# Mutating a nanobody against a PIN domain protein

The target is a PIN domain-containing protein from Bacillota: MRILIDTNVIMDIIQRREPFFADSYQAFRKAIENDVECLISASAATDIFYILRKAFQSAQKAKDRIEQLSQLVTFADVQSVDIHTALMRSMPDFEDAVVDAVAERNGASYILTRNIKDFAGSSVPAITPTEFLKK

The starting binder is a nanobody: QVQLVESGGGLVQAGGSLRLSCAASGYNSAFWRMGWFRQAPGKEREGVAAMISSRGITLYADSVKGRFTISRDKGKNTVYLQMDSLKPEDTATYYCAAKNLLELFGSEYQWGQGTQVTVSS

The predicted pose of the binder on its target:
């Protein structure tokens, strides 16, 4: 099984964001322990870096976290075809439509996210960390 | 907590071989990076080889590629470093190290006690 992990779930873990940390952490742990292939959109790496660089006031600390993350997840390429696919989607947010397009092209079974409503109309079904833990 | 115990160091002639072992407990191969570092006197500790079993990833320093092989005995929870074609410049204290990769909020290496490898010319 393969899942795409939304940036917010990763940030819950990196920054210990309450009240979300426990479920996001345990969902990610469950996925890794059960040999679920975890994807993150490659474009998310620069978003994560930007957030972390500001939070840590250190480019090196931000890069260290990205490097650690890369040892557990695959950064899925974002291709021009994903942009074309996303433009055809009737989803609330274009960035989420691109995430859905990348997830679909990579054969992901779910998009792991806290924000199910953001993926209304997606091709790949969205699942919360809490729901994933019940599977 | 991970506990790491190294063995297999010693004195060997240049061109020879050694096999280092690291017995680990409290370790889950799915999300732990296991590896070997070395430190020669007066130098900084450097990474030699590492593995992450869940990703099928092995990593090697350029100076040891083709000569050193990291492997795992899944049943015994032991990590090995096979060192072939040893050179005097490989002389160092070798440390087994482990890092919990799931601790994205901040993770530090857990270290073994080290084992000495001396390669005579």
């Amino acid at each position: 099984m393969r899942i795409l992990i939304d940036t917010n779930v990763i940030m819950d873990i990196i920054q210990r964001r309450e009240p979300f940390f426990a479920d996001s952490y345990q969902a990610f742990r469950k996925a890794i322990e059960n040999d679920v292939e975890c994807l993150i959109s490659a474009s998310a790496a620069t978003d994560i870096f930007y957030i972390l660089r500001k939070a840590f006031q250190s480019a090196q600390k931000a890069k260290d976290r990205i490097e650690q993350l890369s040892q557990l997840v695959t950064f899925a390429d974002v291709q021009s075809v994903d942009i074309h696919t996303a433009l055809m989607r009737s989803m609330p947010d274009f960035e989420d439509a691109v995430v859905d397009a990348v997830a679909e092209r990579n054969g992901a079974s779910y998009i792991l996210t806290r924000n199910i409503k953001d993926f209304a109309g997606s091709s790949v079904p969205a699942i919360t960390p809490t729901e994933f833990l019940k599977k | 907590q991970v506990q790491l115990v190294e063995s297999g160091g010693g004195l060997v002639q240049a061109g020879g071989s050694l096999r280092l072992s690291c017995a680990a407990s409290g370790y889950n191969s799915a999300f732990w990076r296991m590896g070997w570092f070395r430190q020669a006197p007066g130098k900084e500790r450097e990474g030699v080889a590492a593995m992450i079993s869940s990703r099928g990833i092995t990593l090697y320093a350029d100076s040891v590629k083709g000569r050193f092989t990291i492997s795992r005995d899944k049943g015994k929870n032991t990590v090995y470093l096979q060192m072939d074609s040893l050179k005097p410049e490989d002389t160092a204290t070798y440390y087994c190290a482990a890092k919990n990769l799931l601790e994205l909020f901040g993770s530090e290496y857990q270290w073994g006690q080290g084992t000495q490898v001396t390669v005579s010319s």

The site is mostly helical. It combines hydrophobic target residues, including Ile13, Ile14, Phe21, Phe28 and Leu72, with polar ones such as Arg29, Glu33, Arg65 and Gln68. The nanobody reaches it with its binding loops, CDR1, CDR2 and CDR3. Numbering runs sequentially along each chain and follows no antibody scheme.

All structures here are modeled, so every effect on binding is a prediction, not a measurement.

## Lys30, Ala102 and Tyr105

This design puts lysine in place of Ala30 in CDR1, with alanine for Leu102 and tyrosine for Phe105 in CDR3. On the target, Ala30 touches Ile32; Leu102 lies against Tyr25, Phe28, Arg29 and Leu72; and Phe105 meets Arg16 and Phe21. Is binding tightened or loosened?

Tightened, the model suggests, and all three mutations are kept. Lys30 forms a salt bridge with target Asp35 and a hydrogen bond to the Glu33 backbone. Ala102 retains only target Phe28, while Tyr105 extends its ring's contacts to Ile13, Ile14 and Tyr25. Charge pairing and broader aromatic packing may both contribute.

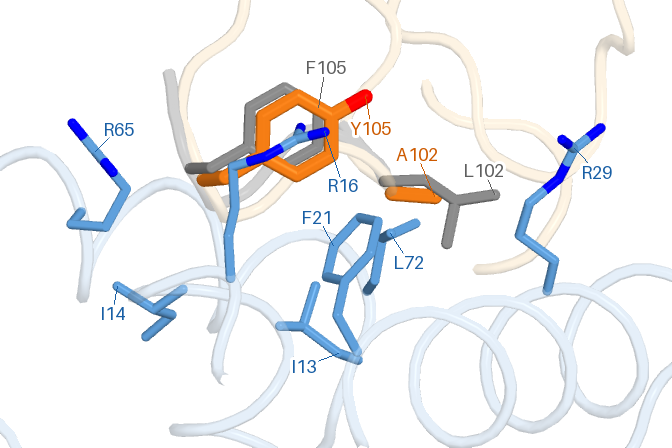
Tyrosine for Phe105 and alanine for Leu102 near target Ile13, Phe21 and Arg29, with old side chains gray, new ones orange and target residues blue. These views use one predicted model apiece and draw its polar contacts as dashes; a bond that most other predictions lack is treated as absent in the text.

## Asn55, Phe100 and Phe105

Asparagine goes in place of Arg55 in CDR2, phenylalanine replaces Asn100, and Tyr105 reverts to phenylalanine. Arg55 hydrogen-bonds to target Thr74 and the backbone of Ser70 and Val73, while Asn100 only grazes the target. Does this compromise recognition?

Yes, predicted recognition is severely compromised, with no reliable binding pose. Phe105 works in the starting model, so suspicion falls more on the bulky Phe100 or on Asn55, probably too short to reproduce arginine's bonds.

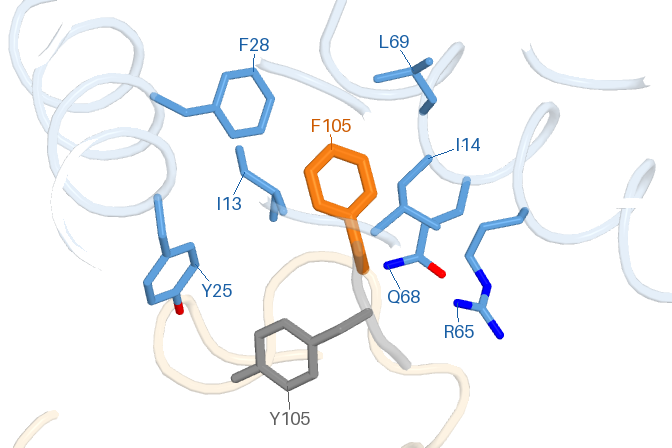
Phenylalanine for Tyr105, laid onto the earlier design's pose near target Ile13, Tyr25 and Arg65.

## Phe52, Met99 and His105

Phenylalanine stands in place of Ile52, methionine in place of Lys99 and histidine in place of Tyr105. Ile52 rests on target Gln71, Lys99 skims Gln68, and Tyr105 covers the hydrophobic patch. How does this rate as a modification?

Very harmful, most likely. The model cannot place the binder with confidence. Histidine's smaller, more polar ring may suit the patch poorly, though either other mutation could be responsible.

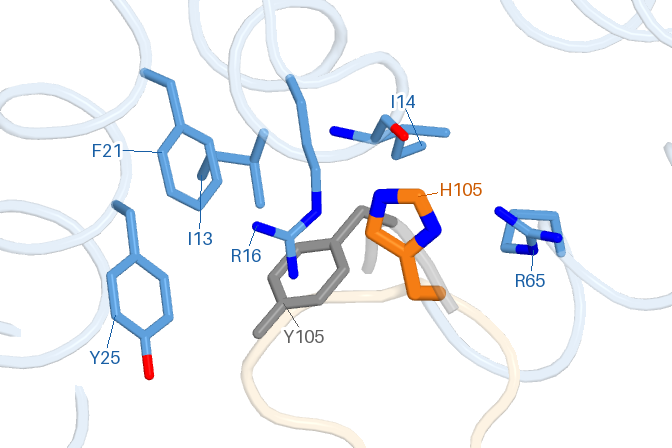
Histidine for Tyr105 beside target Ile13, Ile14, Phe21 and Tyr25.

## Asp31, Ala52 and Asn106

Here aspartate is in place of Phe31, alanine of Ile52 and asparagine of Gly106. Phe31 lies across target Arg29, Ile32, Glu33 and Leu72, Ile52 meets Gln71, and Gly106 brushes Arg65. Is the binder stickier?

No, it is predicted to be less sticky. Asp31 and Ala52 hardly reach the target, and Arg55 loses its bonds to the target backbone. A new backbone hydrogen bond from Asn106 to target Gln68 apparently cannot compensate.

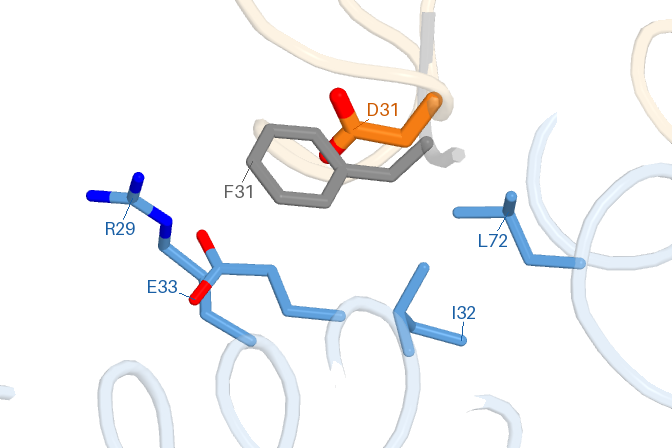
Aspartate for Phe31 near target Arg29, Ile32, Glu33 and Leu72.

## Lys31, Thr52 and Trp105

This design has lysine in place of Phe31, threonine for Ile52 and tryptophan for Tyr105. The old residues pack around target Ile32, Gln71 and Phe21, respectively. Is binding enhanced?

No, predicted binding is greatly diminished, and no dependable pose emerges. Lysine might be repelled by target Arg29, or tryptophan might be too large for the patch.

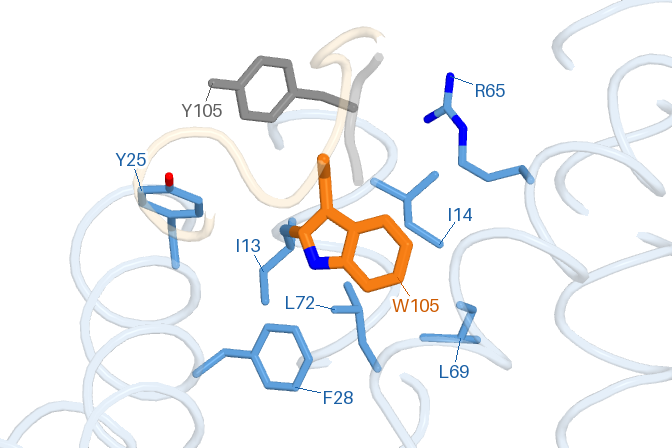
Tryptophan for Tyr105 among target Ile13, Ile14, Tyr25 and Phe28.

## Lys31, Glu33 and Ala103

Lysine goes in place of Phe31, glutamate replaces Arg33 and alanine replaces Glu103. Phe31 packs around target Ile32, Arg33 hydrogen-bonds to Gln71, and Glu103 bonds through its backbone to Gln68. True or false: relative to the best design so far, this would favor binding.

False; it is expected to disfavor binding strongly, and the pose is uncertain. Alanine can still make a backbone bond, so the charge changes in CDR1 are likelier causes.

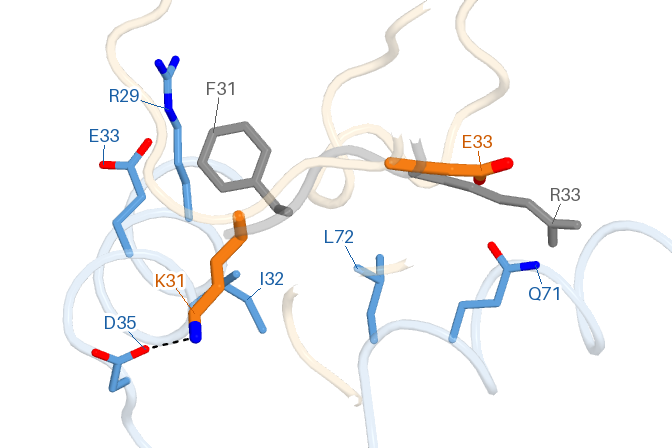
Lysine for Phe31 and glutamate for binder Arg33 near target Arg29, Glu33 and Gln71.

## Arg30, Val52 and Phe101

Arginine is in place of Lys30, valine of Ile52 and phenylalanine of Leu101. Lys30 pairs with target Asp35, Ile52 and Leu101 both touch Gln71, and Leu101 also meets Leu72 and Gln68. Is binding tightened or loosened?

Much loosened, by the look of the model, which finds no convincing pose. Each mutation preserves charge or hydrophobicity, so shape may matter, particularly the added bulk at position 101.

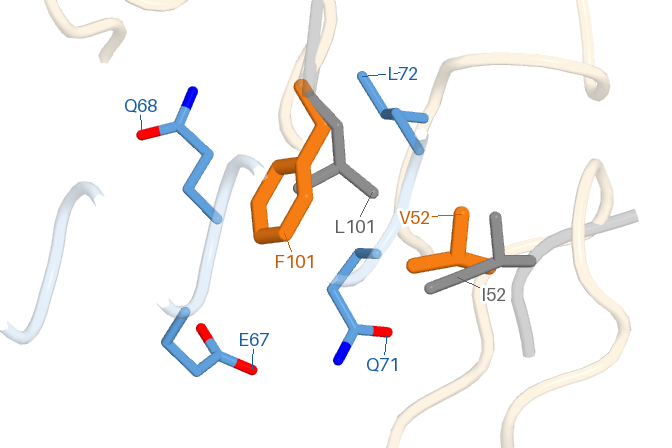
Phenylalanine for Leu101 and valine for Ile52 near target Gln68, Gln71 and Leu72.

## Tyr29, Ser31 and Asp100

This design puts tyrosine in place of Ser29, serine in place of Phe31 and aspartate in place of Asn100. Ser29 has no lasting target contact, Phe31 packs between target Arg29 and Leu72, and Asn100 grazes Tyr25 and Gln68. Does this compromise recognition?

No, predicted recognition improves, and this becomes the best design so far. Ser31 hydrogen-bonds to target Arg29 while still touching Leu72, and Asp100 forms a salt bridge with the same arginine. Tyr29 makes no steady contact. Giving that positive charge polar partners plausibly outweighs losing the ring, though no mutation is tested alone.

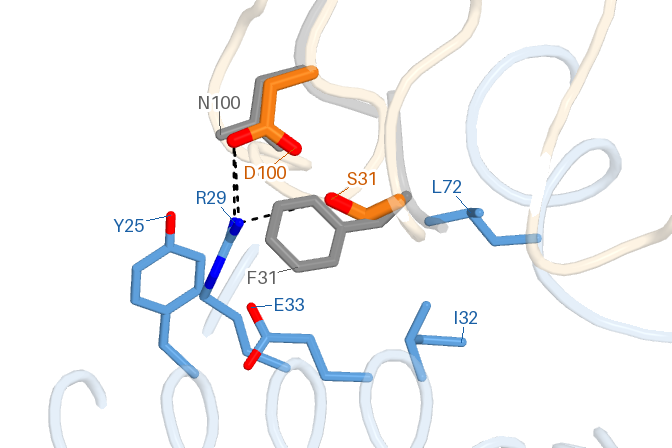
Serine for Phe31 and aspartate for Asn100 around target Arg29, with Tyr25 and Leu72.

## Asp28, Pro102 and Val104

Aspartate goes in place of Asn28, proline replaces Ala102 and valine replaces Leu104. Asn28 touches target Glu33, Ala102 meets Phe28 and Arg29, and Leu104 nestles among Ile13, Ile14, Phe28 and Leu69. How does this modification rate?

Very harmful, most likely, as no trustworthy pose is found. Aspartate could repel target Glu33, proline could distort CDR3, and valine has less reach than leucine.

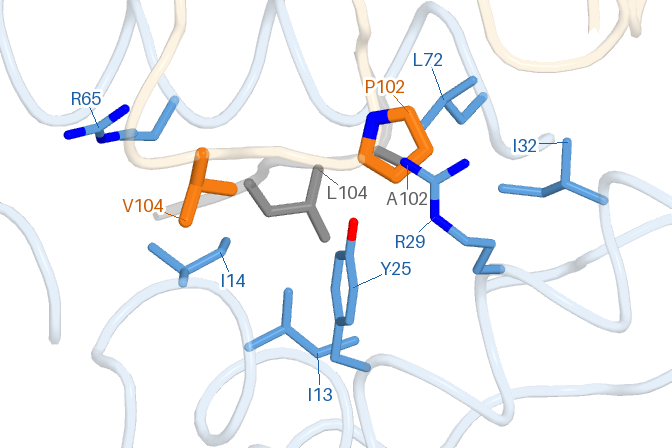
Valine for Leu104 and proline for Ala102 near target Ile13, Ile14 and Arg29.

## Ala55, Asn103 and Asn106

Alanine is in place of Arg55, and asparagine replaces both Glu103 and Gly106. Arg55 bonds to target Ser70, Val73 and Thr74, Glu103's backbone holds Gln68, and Gly106 skims Arg65. Is the binder stickier?

No, it is modeled as less sticky. Asn103 keeps the backbone bond and Asn106 adds little, but Ala55 has no steady contact. Losing arginine's hydrogen bonds is the most evident explanation.

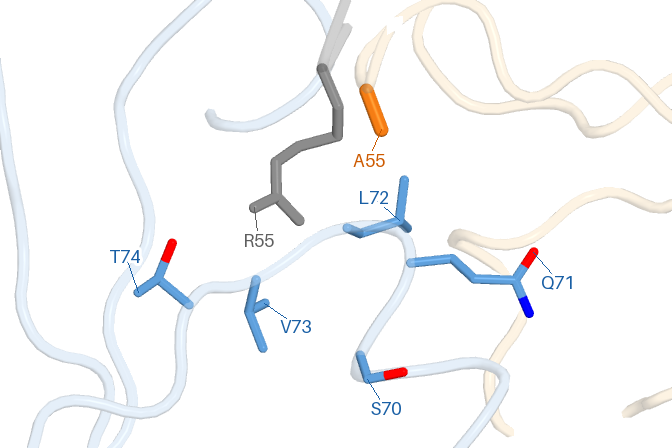
Alanine for Arg55 opposite target Ser70, Val73 and Thr74.

## Gly31, Ala55 and Met104

This design has glycine in place of Ser31, alanine for Arg55 and methionine for Leu104. Ser31 bonds to target Arg29, Arg55 holds the stretch around Val73, and Leu104 occupies the hydrophobic pocket. Is binding enhanced?

No, predicted binding is sharply diminished. Met104 still packs against target Ile10, Ile13, Phe28 and Leu69, but Gly31 and Ala55 scarcely meet the target. Losing hydrogen bonds in both CDR1 and CDR2 probably compounds the damage.

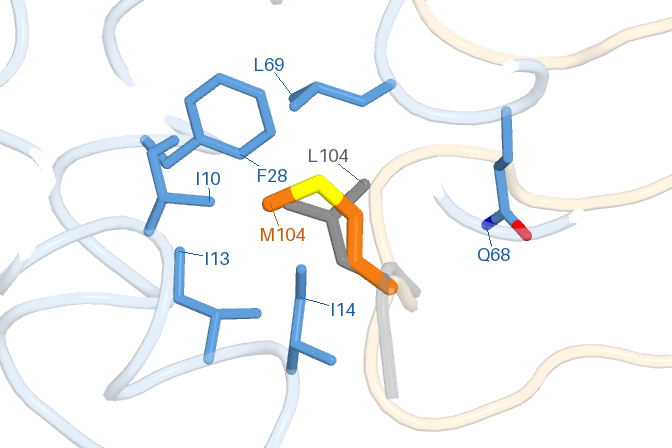
Methionine for Leu104 among target Ile10, Ile13, Phe28 and Leu69.

## Tyr31, Lys101 and Val104

Tyrosine goes in place of Ser31, lysine replaces Leu101 and valine replaces Leu104. Ser31 bonds to target Arg29, Leu101 lies on Gln71 and Leu72, and Leu104 reaches Phe28 and Leu69. True or false: this would favor binding.

False; it is predicted to disfavor binding heavily, leaving the pose unresolved. A charge against target Leu72 and a shorter side chain in the pocket could both weaken CDR3's hydrophobic hold.

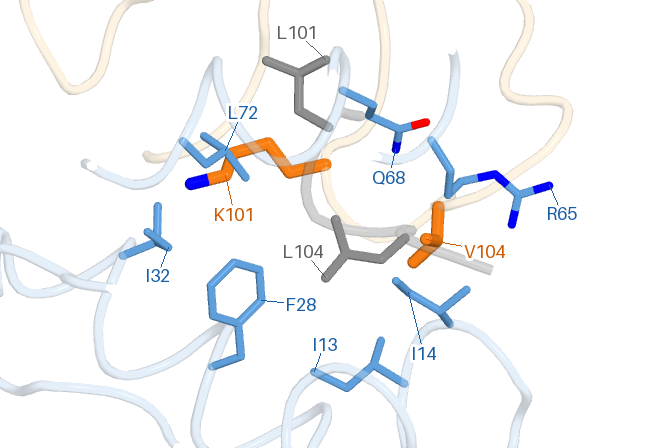
Valine for Leu104 and lysine for Leu101, laid onto the earlier design's pose near target Ile13, Phe28 and Leu72.

## Pro52, Arg102 and Leu106

Proline is in place of Ile52, arginine of Ala102 and leucine of Gly106. Ile52 rests on target Gln71, Ala102 sits against Phe28 and Arg29, and Gly106 brushes Arg65. Is binding tightened or loosened?

Greatly loosened, according to the prediction. Arg102 gains a salt bridge with target Glu33 but sits close to the like-charged Arg29, which loses its bond to binder Ser31. Pro52 and Leu106 make only glancing contact. Repulsion and lost packing may outweigh the new bridge.

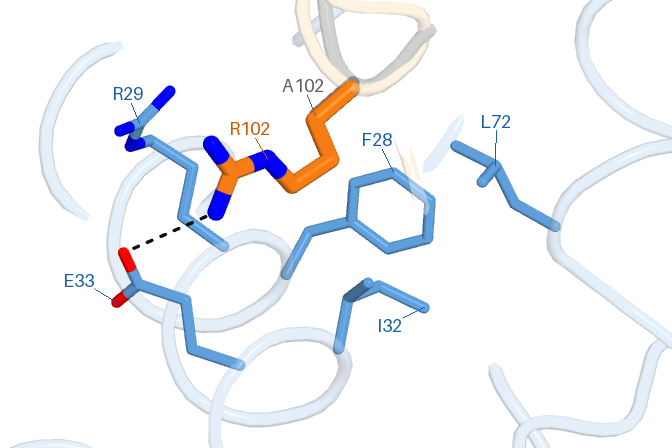
Arginine for Ala102 beside target Arg29, Ile32 and Glu33.

## Thr102, His104 and Ile107

This design puts threonine in place of Ala102, histidine in place of Leu104 and isoleucine in place of Ser107. Ala102 and Leu104 both touch target Phe28, while Ser107 grazes Gln68. Does this compromise recognition?

Yes, predicted recognition is badly compromised, with no credible pose. A polar histidine in the hydrophobic pocket is the leading suspect, although its effect is not isolated.

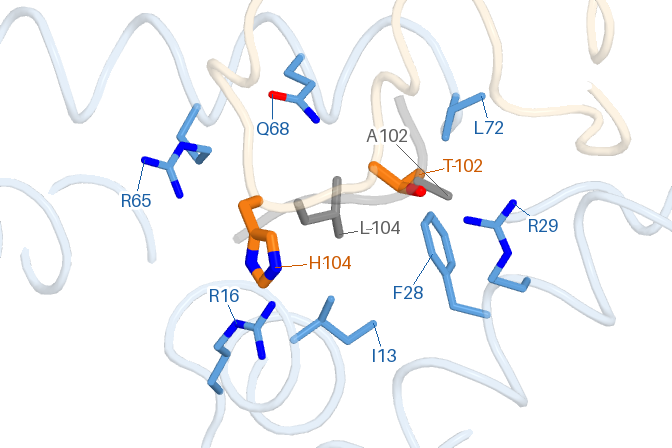
Histidine for Leu104 and threonine for Ala102, laid onto the earlier design's pose near target Ile13, Phe28 and Arg29.

## Tyr32, Ile34 and Ala103

Tyrosine goes in place of Trp32, isoleucine replaces Met34 and alanine replaces Glu103. Trp32 skims target Arg29, Met34 has no lasting target contact, and Glu103's backbone bonds to Gln68. How does this modification rate?

Beneficial, most likely, and all three mutations are carried forward. Ala103 keeps the backbone bond, while Tyr32 and Ile34 have no steady hold on the target. Elsewhere, Ser31 gains a hydrogen bond to target Glu33. The mutated residues' own contacts do not explain the gain; the loops may settle differently.

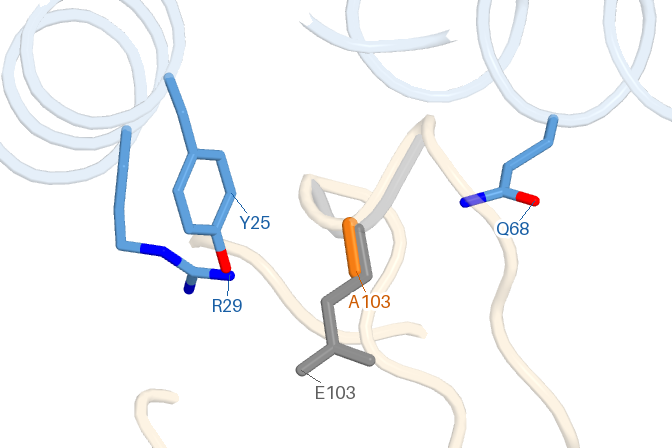
Alanine for Glu103 near target Tyr25, Arg29 and Gln68.

## Thr52, Val104 and Asp106

Threonine is in place of Ile52, valine of Leu104 and aspartate of Gly106. Ile52 meets target Gln71, Leu104 reaches Ile10, Ile13, Phe28 and Leu69, and Gly106 brushes Arg65. Is the binder stickier?

No, it is expected to be less sticky. Val104 packs only against target Ile13 and Ile14, and Thr52 hardly reaches Gln71. Asp106 adds a backbone bond to target Gln68, but the shallower packing probably costs more.

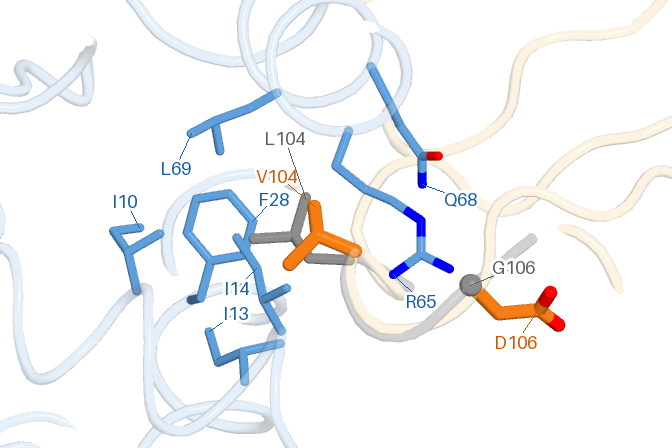
Valine for Leu104 and aspartate for Gly106 near target Ile13, Phe28, Arg65 and Gln68.

## Tyr31, Leu103 and Gly107

This design has tyrosine in place of Ser31, leucine for Ala103 and glycine for Ser107. Ser31 hydrogen-bonds to target Arg29 and Glu33, Ala103's backbone holds Gln68, and Ser107 grazes Gln68. Is binding enhanced?

No, computed binding is greatly diminished. Tyr31 packs broadly and still bonds to target Arg29, but loses the bond to Glu33. Leu103 leaves target Gln68 for Arg16, Phe21 and Tyr25, and Gly107 has no steady contact. The added bulk may shift the loops, though the contacts do not fully explain so large a drop.

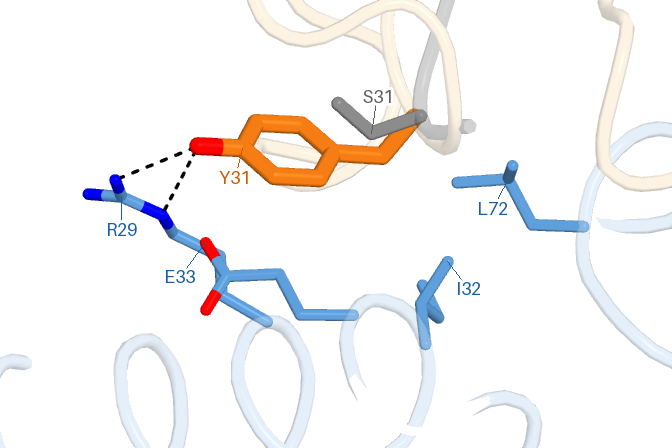
Tyrosine for Ser31 against target Arg29, Ile32, Glu33 and Leu72.

## Thr52, Asp55 and Val100

Threonine goes in place of Ile52, aspartate replaces Arg55 and valine replaces Asp100. Ile52 touches target Gln71, Arg55 bonds to Ser70, Val73 and Thr74, and Asp100 pairs with Arg29. True or false: this would favor binding.

False; it is predicted to disfavor binding strongly, and no firm pose appears. Aspartate cannot donate hydrogen bonds as arginine does, and valine cannot form a salt bridge, so both polar anchors are probably lost.

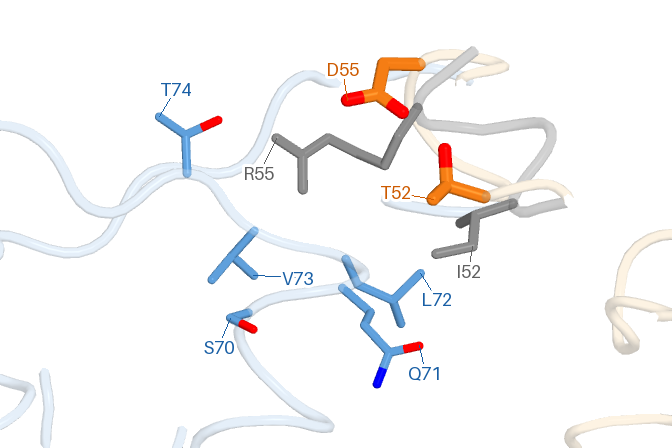
Aspartate for Arg55 and threonine for Ile52, laid onto the earlier design's pose near target Ser70, Gln71 and Thr74.

## What this target wants from a binder

The best design overall is the one that adds Tyr32, Ile34 and Ala103 to the earlier Tyr29, Lys30, Ser31, Asp100, Ala102 and Tyr105. It has a confidently modeled interface and is predicted to bind far better than the start.

Its sequence is: QVQLVESGGGLVQAGGSLRLSCAASGYNYKSYRIGWFRQAPGKEREGVAAMISSRGITLYADSVKGRFTISRDKGKNTVYLQMDSLKPEDTATYYCAAKDLAALYGSEYQWGQGTQVTVSS

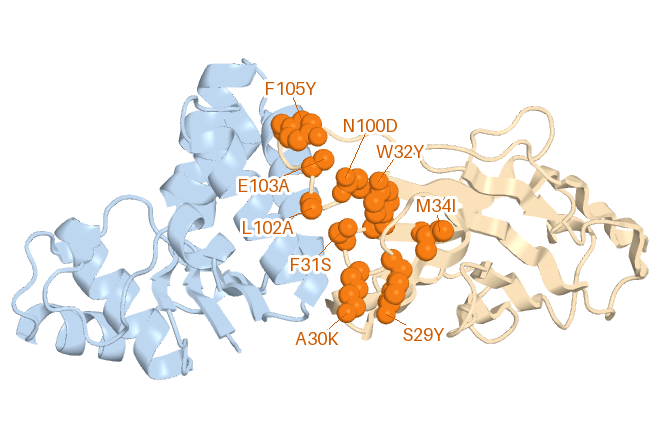
The final complex, with the target pale blue, the binder pale orange and side chains that differ from the start as orange spheres.

The predictions favor a hydrophobic CDR3 core: Leu101 against target Gln71 and Leu72, a small Ala102 against Phe28, Leu104 in the pocket of Ile10, Ile13, Phe28 and Leu69, and Tyr105 across Arg16, Phe21 and Tyr25. The loop's backbone bonds to target Arg65 and Gln68, and alanine suffices for this at position 103.

Around that core, they favor matched polar partners: Lys30 for target Asp35, Ser31 for Arg29 and Glu33, Asp100 for Arg29, and Arg55 for Thr74 and the nearby backbone. Binder Arg33 and Ile52 both hold target Gln71.

Every design that replaces Ile52, Arg55, Leu101 or Leu104 fares worse, although always alongside other mutations. The predictions also discourage positive charge beside target Arg29, short or polar side chains in the hydrophobic pocket, and bulk that draws CDR3 away from its backbone hydrogen bonds.